Mutating a nanobody against an ArnR1-like winged helix-turn-helix protein

The target, an ArnR1-like winged helix-turn-helix domain-containing protein from Nitrososphaerota, has this sequence: MAAVVISEHNPNTIVKILETALAGSGATVTKLIDKSHLTEYPDKLKIYLSILENHGLISYHKGDGAYRTTYKGMQFLRTYNRTIELLSNLEKDYK

The starting binder is a 113-residue nanobody: QVQLQESGGGLVQAGGSLRLSCAASGNISSNSWMGWYRQAPGKEREFVAAILLLGSLDYADSVKGRFTISRDNAKNTVYLQMNSLKPEDTAVYYCASYYLEYWGQGTQVTVSS

Here is the predicted structure of the unmutated complex.
Amino acid sequence: MAAVVISEHNPNTIVKILETALAGSGATVTKLIDKSHLTEYPDKLKIYLSILENHGLISYHKGDGAYRTTYKGMQFLRTYNRTIELLSNLEKDYK
Amino acid sequence: QVQLQESGGGLVQAGGSLRLSCAASGNISSNSWMGWYRQAPGKEREFVAAILLLGSLDYADSVKGRFTISRDNAKNTVYLQMNSLKPEDTAVYYCASYYLEYWGQGTQVTVSS
């Protein structure tokens, strides 16, 4: 249960990046920095994008200068949504 | 498992307003991603608005300031309030859940000049 960087930055930041790059026609780096709350840490965004791209969750489209969430990235988001849904149900039973 | 049903479409004059509803059946949590897309004849389906998983709202640039997405969790319903409608807003409007996994059948919005 070591929450290395996961606790406050990895899962929510990954979700924000993928959601932003899913909407519309994708997202430029400027939009991603703004929407993922990494304005003061632009190098951190580059690390996230590299990891996500290496795992096929996001892709860069040179013609548009934008990142777009892939089908695998969309499946990641769907799984995360169901996980949050399950956690919410557990919280309802927690008395 | 999730079923979505849009309603509230119709014919409206430019400058007018409509409110679309998307009633969800099944187990949709108050935290689930929900979105609206639209498709005009001969064009690809395009993003309109979404309630993101962490609660923020996102809008296509073409509708910012005119459209408002909201959710009533008690009714398991998502809304799209459309104001200052323009003829270019004419389309079939679809709601979607779980990051585009589930779609409604769509509701026609026609904006006449």

Residues are numbered sequentially along each chain, not by an antibody scheme. All structures and binding effects here are predicted by computer, not measured in a laboratory.

The site is mostly helical. One stretch of the target runs from Asn12 through Glu19 and Leu22 to a loop at Ala23 and Gly24, and another from Leu77 to Glu85 includes the positively charged Arg78 and Arg82. The nanobody's CDR1 lies by Asn81, Ile84 and Glu85, its CDR2 reaches from Asn12 and Glu19 across to Tyr80, and its CDR3 meets Glu19 and both arginines. Its framework residue Phe47 rests on the target's loop. Each mutant is built from, and compared with, the best nanobody so far, called the working design.

We begin with proline in place of Ser29, a CDR1 residue that rests on the target's Glu85 and hydrogen bonds to it through the backbone. The mutant's predicted affinity is maintained. Proline has no backbone NH to donate, and the bond disappears, but its ring lies against the target's Asn81, Arg82 and Glu85. Neighbouring binder residues lose their hydrogen bonds to Asn81, so gains and losses may cancel. Serine stays.

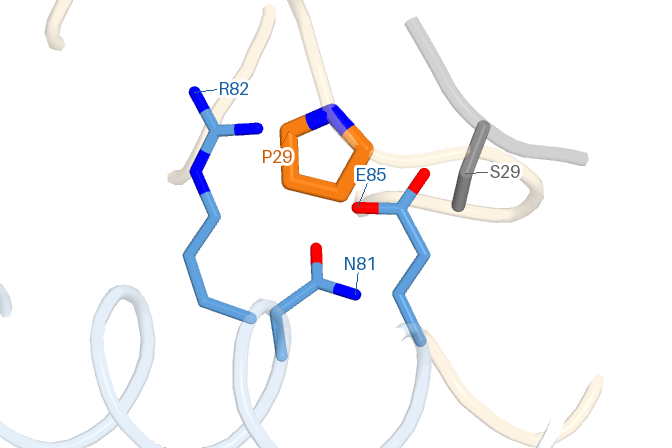
Proline in place of Ser29 by the target's Asn81, Arg82 and Glu85, with the old binder overlaid on the new pose, the old side chain gray, the new one orange and target residues blue. Only one of the repeated predictions is pictured each time, with dashes for its possible hydrogen bonds; the description keeps to bonds found in a majority of the models.

Next comes glutamate in place of Leu53, which in CDR2 contacts the target's Tyr80 and Asn81 and makes a backbone hydrogen bond to Glu19. With this mutation, predicted binding weakens. The backbone bond survives, but the packing is gone and the new carboxylate sits close to Glu19. Repulsion between like charges probably adds to the cost.

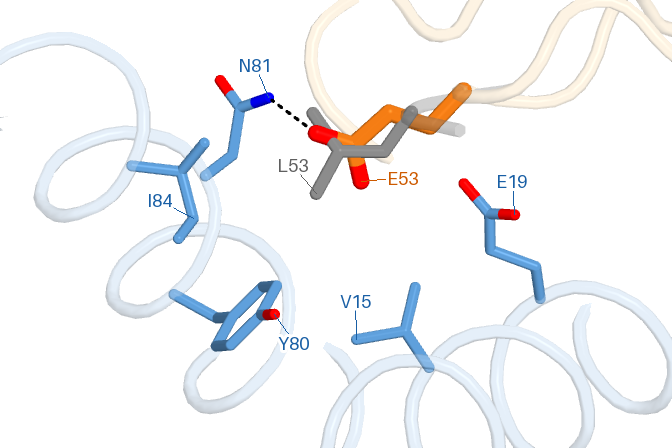
Glutamate in place of Leu53, with the target's Val15, Glu19, Tyr80, Asn81 and Ile84.

Another mutant has glutamine in place of Trp33, whose backbone hydrogen bonds from CDR1 to the target's Asn81. In this model, the change appears to leave the nanobody worse at binding. Glutamine keeps that bond, so the contacts do not explain the decline. The large indole ring may help support the binding loops.

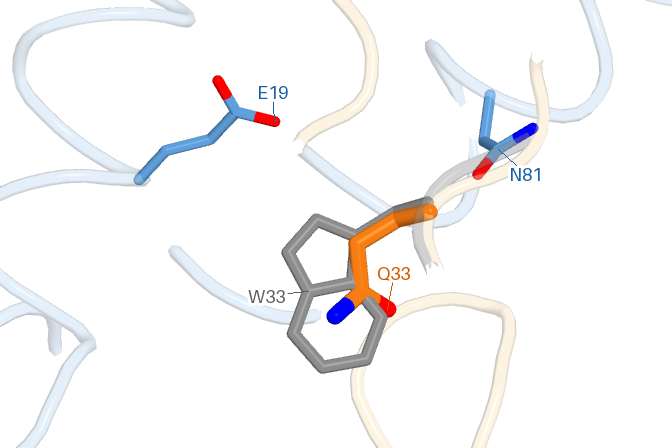
Glutamine in place of Trp33, with the target's Glu19 and Asn81.

Now consider asparagine in place of Leu54, a CDR2 residue lying against the target's Asn12 and Lys16. Predicted binding is on par with that of the working design. Asparagine only grazes Lys16, while elsewhere hydrogen bonds to Arg82 appear and others to Asn81 and Glu85 vanish. Leucine's packing here seems dispensable, but with nothing gained it stays.

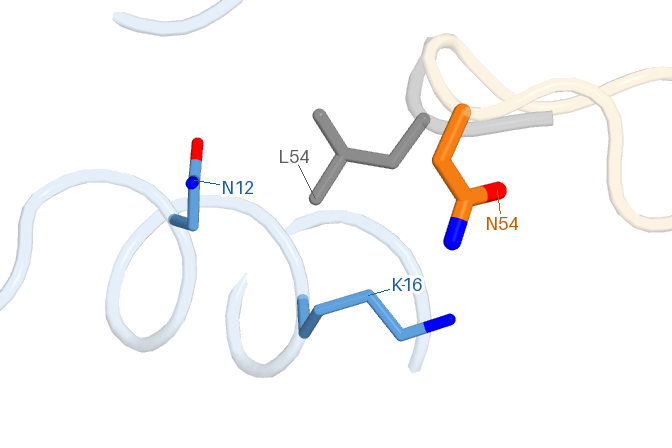
Asparagine in place of Leu54, with the target's Asn12 and Lys16.

We return to the residue against the target's Tyr80 and Asn81, with phenylalanine in place of Leu53. Once this mutation is made, the nanobody is expected to grip more loosely than the working design. The ring keeps leucine's contacts and adds the target's Ile84, while the binder's Asn31 loses its own contact there. The ring may crowd CDR1, though the contacts do not settle this. Touching more of the target is no guarantee of a better fit.

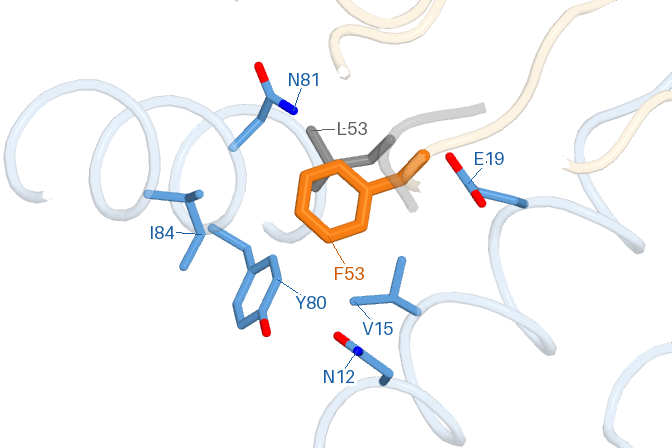
Phenylalanine in place of Leu53, with target residues including Glu19, Tyr80, Asn81 and Ile84.

The next mutant combines tyrosine in place of Ser29, methionine in place of Asn31 and glutamine in place of Tyr99. The first two touch the target's Glu85 and Ile84 respectively. Tyr99, in CDR3, hydrogen bonds to Glu19 and Arg78 and nestles among Leu22, Leu77, Arg78 and Asn81. Predicted affinity decreases sharply, and no reliable binding pose emerges. Losing a ring that spans both stretches of the site is a plausible cause, but the three mutations cannot be separated.

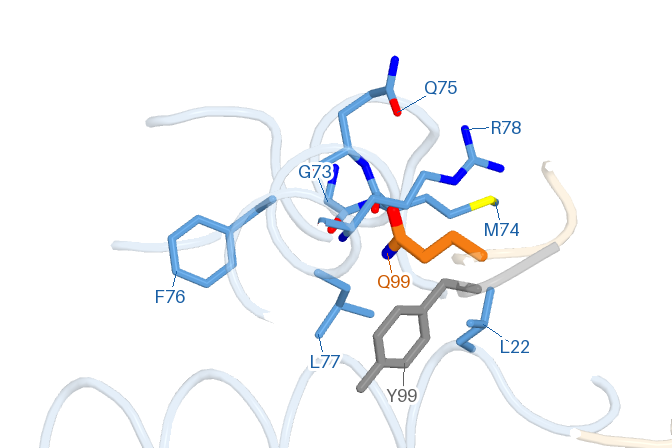
Glutamine in place of Tyr99, overlaid on the earlier design's pose, with target residues including Leu22, Met74, Leu77 and Arg78.

Back in CDR2, we try glycine in place of Leu52, which leans on the target's Glu19. With glycine, predicted binding improves. Position 52 now hardly reaches Glu19, but the binder's Trp33 settles against Glu19 and Leu22, and Ser29 gains a hydrogen bond to Glu85. Removing a side chain may have made room for a neighbour to fit better. This mutant becomes the working design.

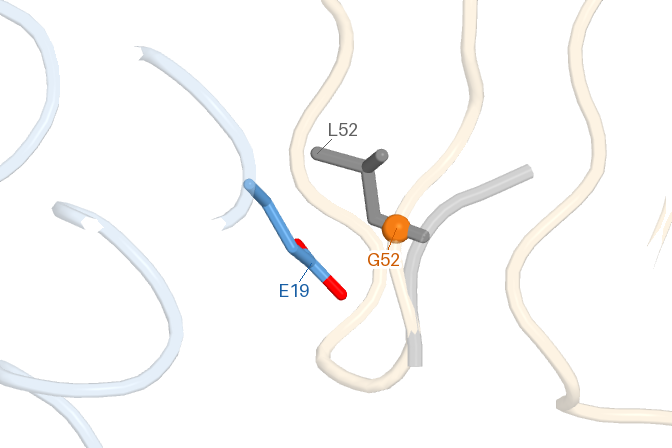
Glycine in place of Leu52, with the target's Glu19.

Next is tyrosine in place of Glu101, a CDR3 residue that initially paired with the target's Arg82 and now lies along Arg78, forming a salt bridge with it. In this model, the mutation appears to leave the nanobody much worse at binding. Its position on the target becomes uncertain. The mutation removes CDR3's only negative charge, which probably matters opposite two arginines.

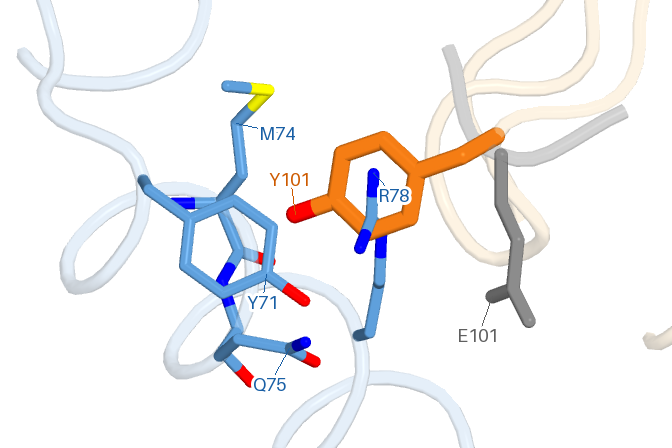
Tyrosine in place of Glu101, overlaid on the earlier design's pose, with the target's Tyr71, Met74, Gln75 and Arg78.

In CDR1, we put asparagine in place of Ser32, which hydrogen bonds to the target's Asn81. Binding after this mutation is computed to match that of the working design. Asparagine merely brushes Asn81, suggesting that the serine's bond contributes little. The change is not kept.

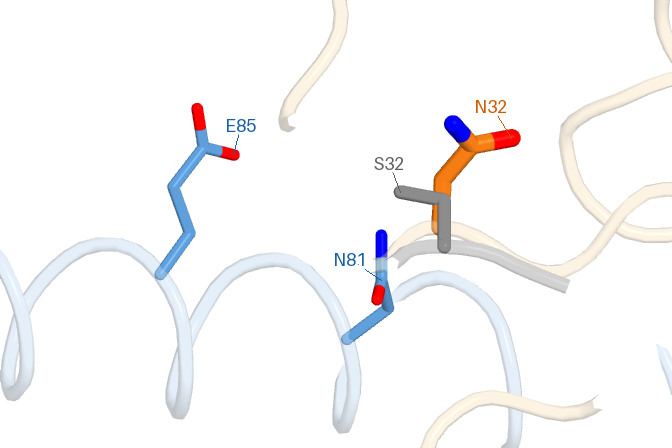
Asparagine in place of Ser32, with the target's Asn81 and Glu85.

Now come serine in place of Gly52, phenylalanine in place of Tyr59 and serine in place of Tyr98. The first two, in CDR2, scarcely reach the target's Glu19 and Lys31 respectively, while Tyr98 in CDR3 hydrogen bonds to Arg78, Asn81, Arg82 and Glu85. Once these are made, the predicted grip is far looser. Ser98 retains only the backbone bond to Arg78, Ser52 and Phe59 offer little or no contact, and the binder's Leu53 loses its bond to Glu19. Stripping position 98 without a compensating interaction may be responsible, although the other mutations could contribute.

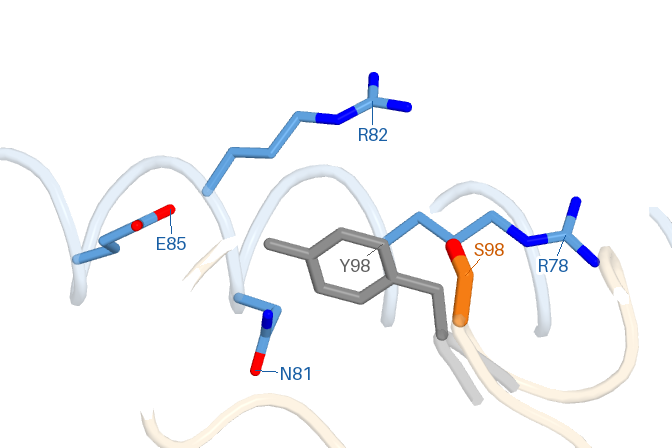
Serine in place of Tyr98, with the target's Arg78, Asn81, Arg82 and Glu85.

We revisit proline in place of Ser29, now alongside Gly52, where the serine rests on the target's Glu85 and hydrogen bonds to it. The mutant's predicted affinity increases. Proline again lies against Asn81, Arg82 and Glu85, but this time its neighbours keep their contacts and the binder's Asn27 gains a hydrogen bond to Arg82. The rigid ring may steady a loop that now sits favourably. A neutral mutation can evidently help in another background, and Pro29 joins the working design.

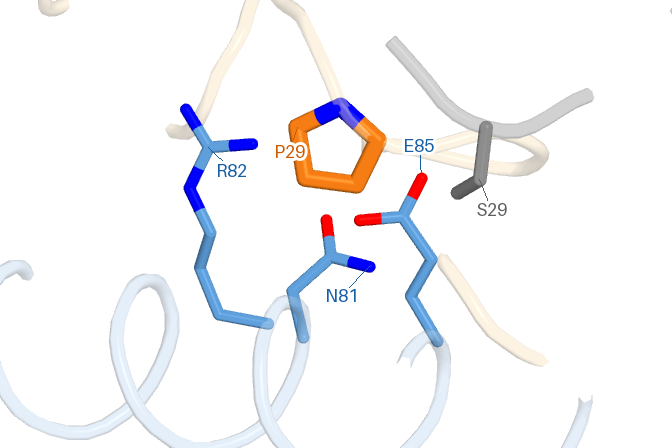
Proline in place of Ser29, with the target's Asn81, Arg82 and Glu85.

The following mutant has leucine in place of Gly52, tyrosine in place of Leu53 and asparagine in place of Tyr99. All three old residues lie by the target's Glu19, with Leu53 also meeting Tyr80 and Asn81, and Tyr99 meeting Leu22, Leu77 and Arg78. With these mutations, predicted binding weakens greatly. No dependable pose is found. Leucine at 52 and a ring at 53 have each compared poorly before, and asparagine is too short to fill Tyr99's space, so all three are suspects.

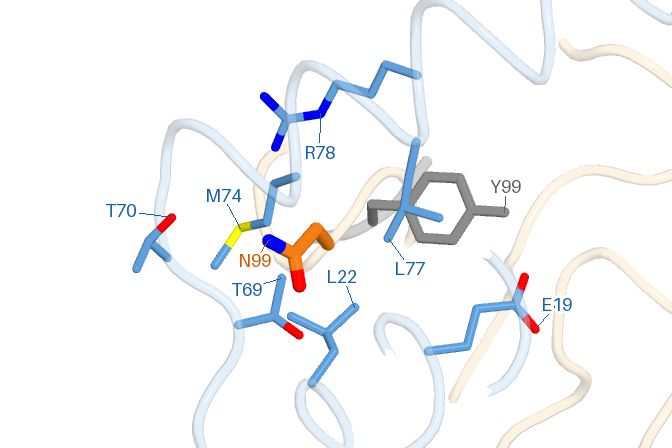
Asparagine in place of Tyr99, overlaid on the earlier design's pose, with target residues including Glu19, Leu22, Leu77 and Arg78.

Next we combine tryptophan in place of Pro29, leucine in place of Trp33 and phenylalanine in place of Tyr99. Pro29 sits by the target's Asn81, Arg82 and Glu85, while both aromatics press on Glu19 and Leu22. In this model, the combination appears to leave the nanobody far worse at binding, with no clear placement on the target. Phenylalanine lacks the hydroxyl that can bond to Glu19, but the smaller residue at 33 or the larger one at 29 could matter as much.

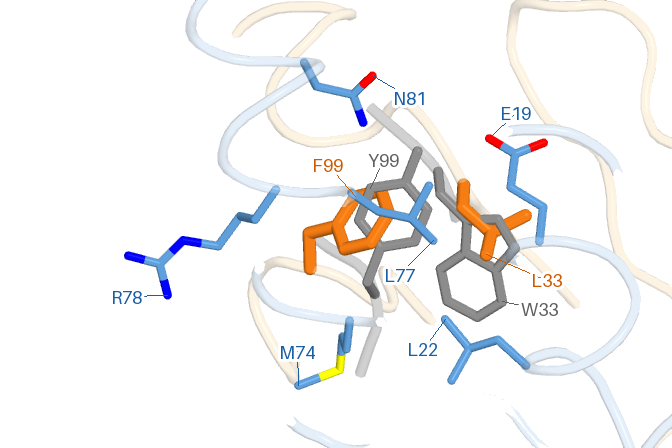
Phenylalanine in place of Tyr99 and leucine in place of Trp33, with target residues including Glu19, Leu22 and Arg78.

Another set is asparagine in place of Ser32, phenylalanine in place of Leu54 and leucine in place of Glu101. Ser32 bonds to the target's Asn81, Leu54 covers Asn12, Val15 and Lys16, and Glu101 pairs with Arg78. Predicted binding is much worse than that of the working design, and the pose is unresolved. Asn32 was tolerated alone, which points toward the other two mutations, perhaps especially the renewed loss of CDR3's negative charge.

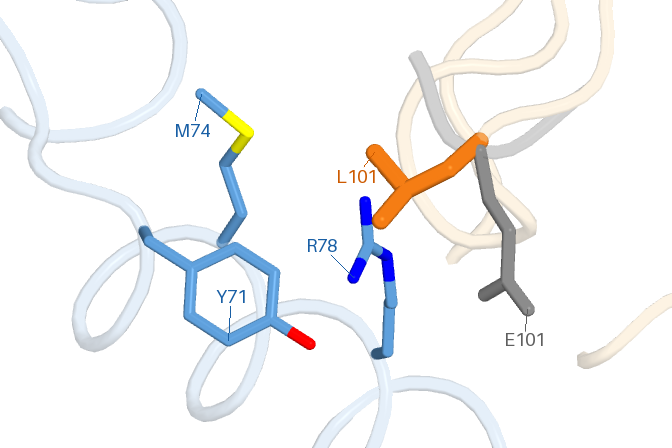
Leucine in place of Glu101, overlaid on the earlier design's pose, with the target's Tyr71, Met74 and Arg78.

We then try glutamate in place of Pro29, threonine in place of Leu54 and isoleucine in place of Tyr99. These residues contact the target around Glu85, around Lys16, and between Glu19 and Arg78, respectively. Once they are replaced, the nanobody is expected to hold on far more loosely. Again there is no trustworthy pose. Isoleucine offers neither ring nor hydroxyl, and Glu29 could be repelled by the target's Glu85, but neither effect is isolated.

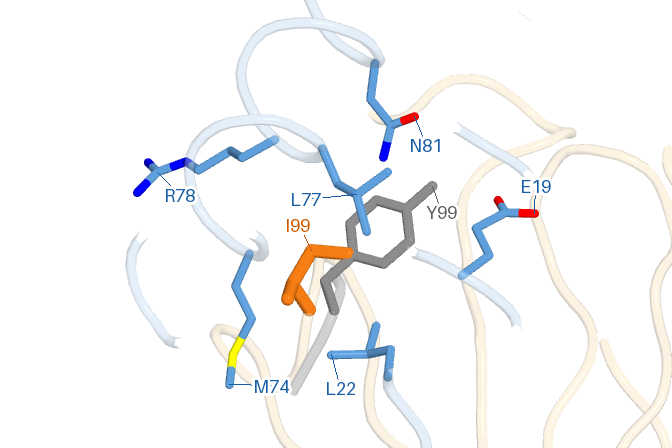
Isoleucine in place of Tyr99, with target residues including Glu19, Leu22, Leu77 and Arg78.

The next mutant carries tyrosine in place of Pro29, asparagine in place of Gly52 and tyrosine in place of Leu53. Pro29 meets the target's Asn81, Arg82 and Glu85, Gly52 skims Glu19, and Leu53 bridges Glu19, Tyr80 and Asn81. Predicted affinity decreases steeply. Tyr29 touches Asn81 and Glu85, Asn52 finds no consistent partner, and Tyr53 contacts only Ile84, losing the backbone bond to Glu19. The added bulk may displace both loops.

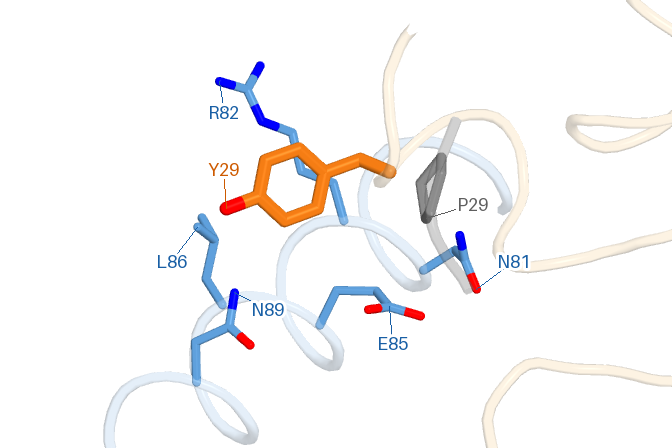
Tyrosine in place of Pro29, with target residues including Asn81, Arg82 and Glu85.

Now take phenylalanine in place of Asp58, aspartate in place of Tyr98 and tyrosine in place of Glu101. Asp58 in CDR2 forms a salt bridge with the target's Lys31, Tyr98 engages Arg78, Asn81 and Arg82, and Glu101 pairs with Arg78. With these mutations, predicted binding improves. Phe58 spreads over the target's Glu19, Thr20 and Ala23, Asp98 forms a salt bridge with Arg82, and Tyr101 lies against Arg78. The binder's Tyr99 also reaches Met74. Tyr101 was very costly alone, so Asp98 may supply the missing charge while Phe58 adds packing, though the credit belongs to the set. All three enter the working design.

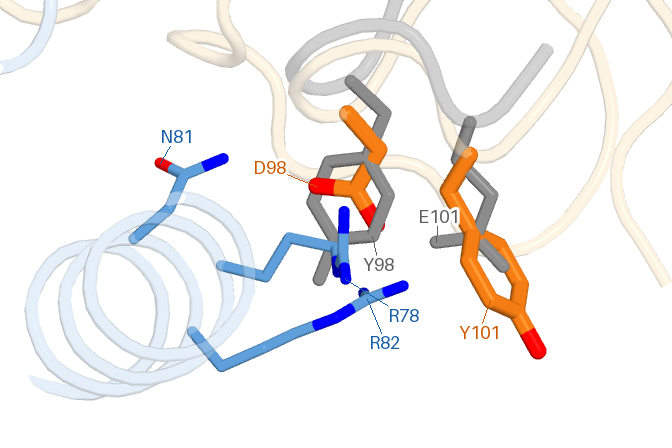
Aspartate in place of Tyr98 and tyrosine in place of Glu101, with the target's Arg78, Asn81 and Arg82.

Another mutant brings glutamate in place of Trp33, aspartate in place of Leu57 and tryptophan in place of Asp98. Trp33 presses on the target's Glu19 and Leu22, Leu57 in CDR2 makes a backbone hydrogen bond to Lys35, and Asp98 pairs with Arg82. In this model, the set appears to leave the nanobody much worse at binding. No convincing pose remains. Placing an acid near Glu19 and removing the one facing the arginines are both plausible causes.

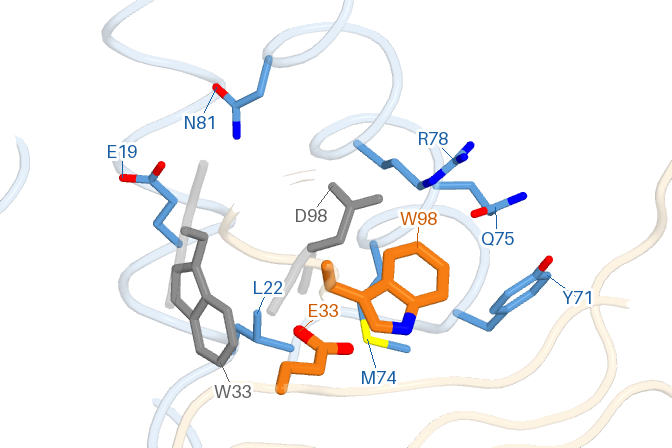
Tryptophan in place of Asp98 and glutamate in place of Trp33, with target residues including Glu19, Leu22, Arg78 and Asn81.

The best design overall therefore carries Pro29, Gly52, Phe58, Asp98 and Tyr101. It is predicted to bind far better than the starting nanobody, with a confidently modelled interface.

Its sequence is: QVQLQESGGGLVQAGGSLRLSCAASGNIPSNSWMGWYRQAPGKEREFVAAIGLLGSLFYADSVKGRFTISRDNAKNTVYLQMNSLKPEDTAVYYCASDYLYYWGQGTQVTVSS

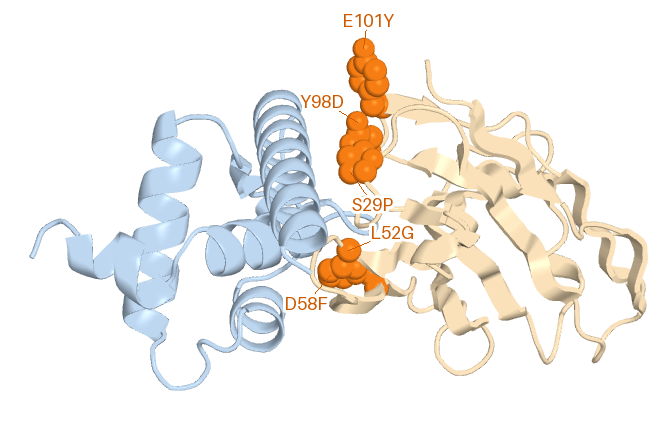
The final complex, with the target pale blue, the nanobody pale orange and side chains that differ from the start as orange spheres.

Against this target, the predictions favor aromatic side chains around its Glu19 and Leu22. The binder's Tyr99 hydrogen bonds to Glu19 and reaches Leu22, Met74, Leu77 and Arg78, and every mutant lacking it fares badly, though always with other mutations present. Trp33 and Phe58 pack nearby, and Phe47 covers the target's Ala23 and Gly24. They also favor glycine at binder position 52, leucine at 53 against the target's Val15, Tyr80 and Asn81, and, with Gly52 present, proline at 29. Opposite Arg78 and Arg82, they favor an acidic residue in CDR3, either Glu101 or, in the best design, Asp98 with Tyr101 beside it. Binder positions 32 and 54 each tolerate asparagine.

The predictions disfavor an acid close to the target's Glu19, an aromatic ring at binder position 53, a smaller residue in place of Trp33, and a CDR3 left without negative charge.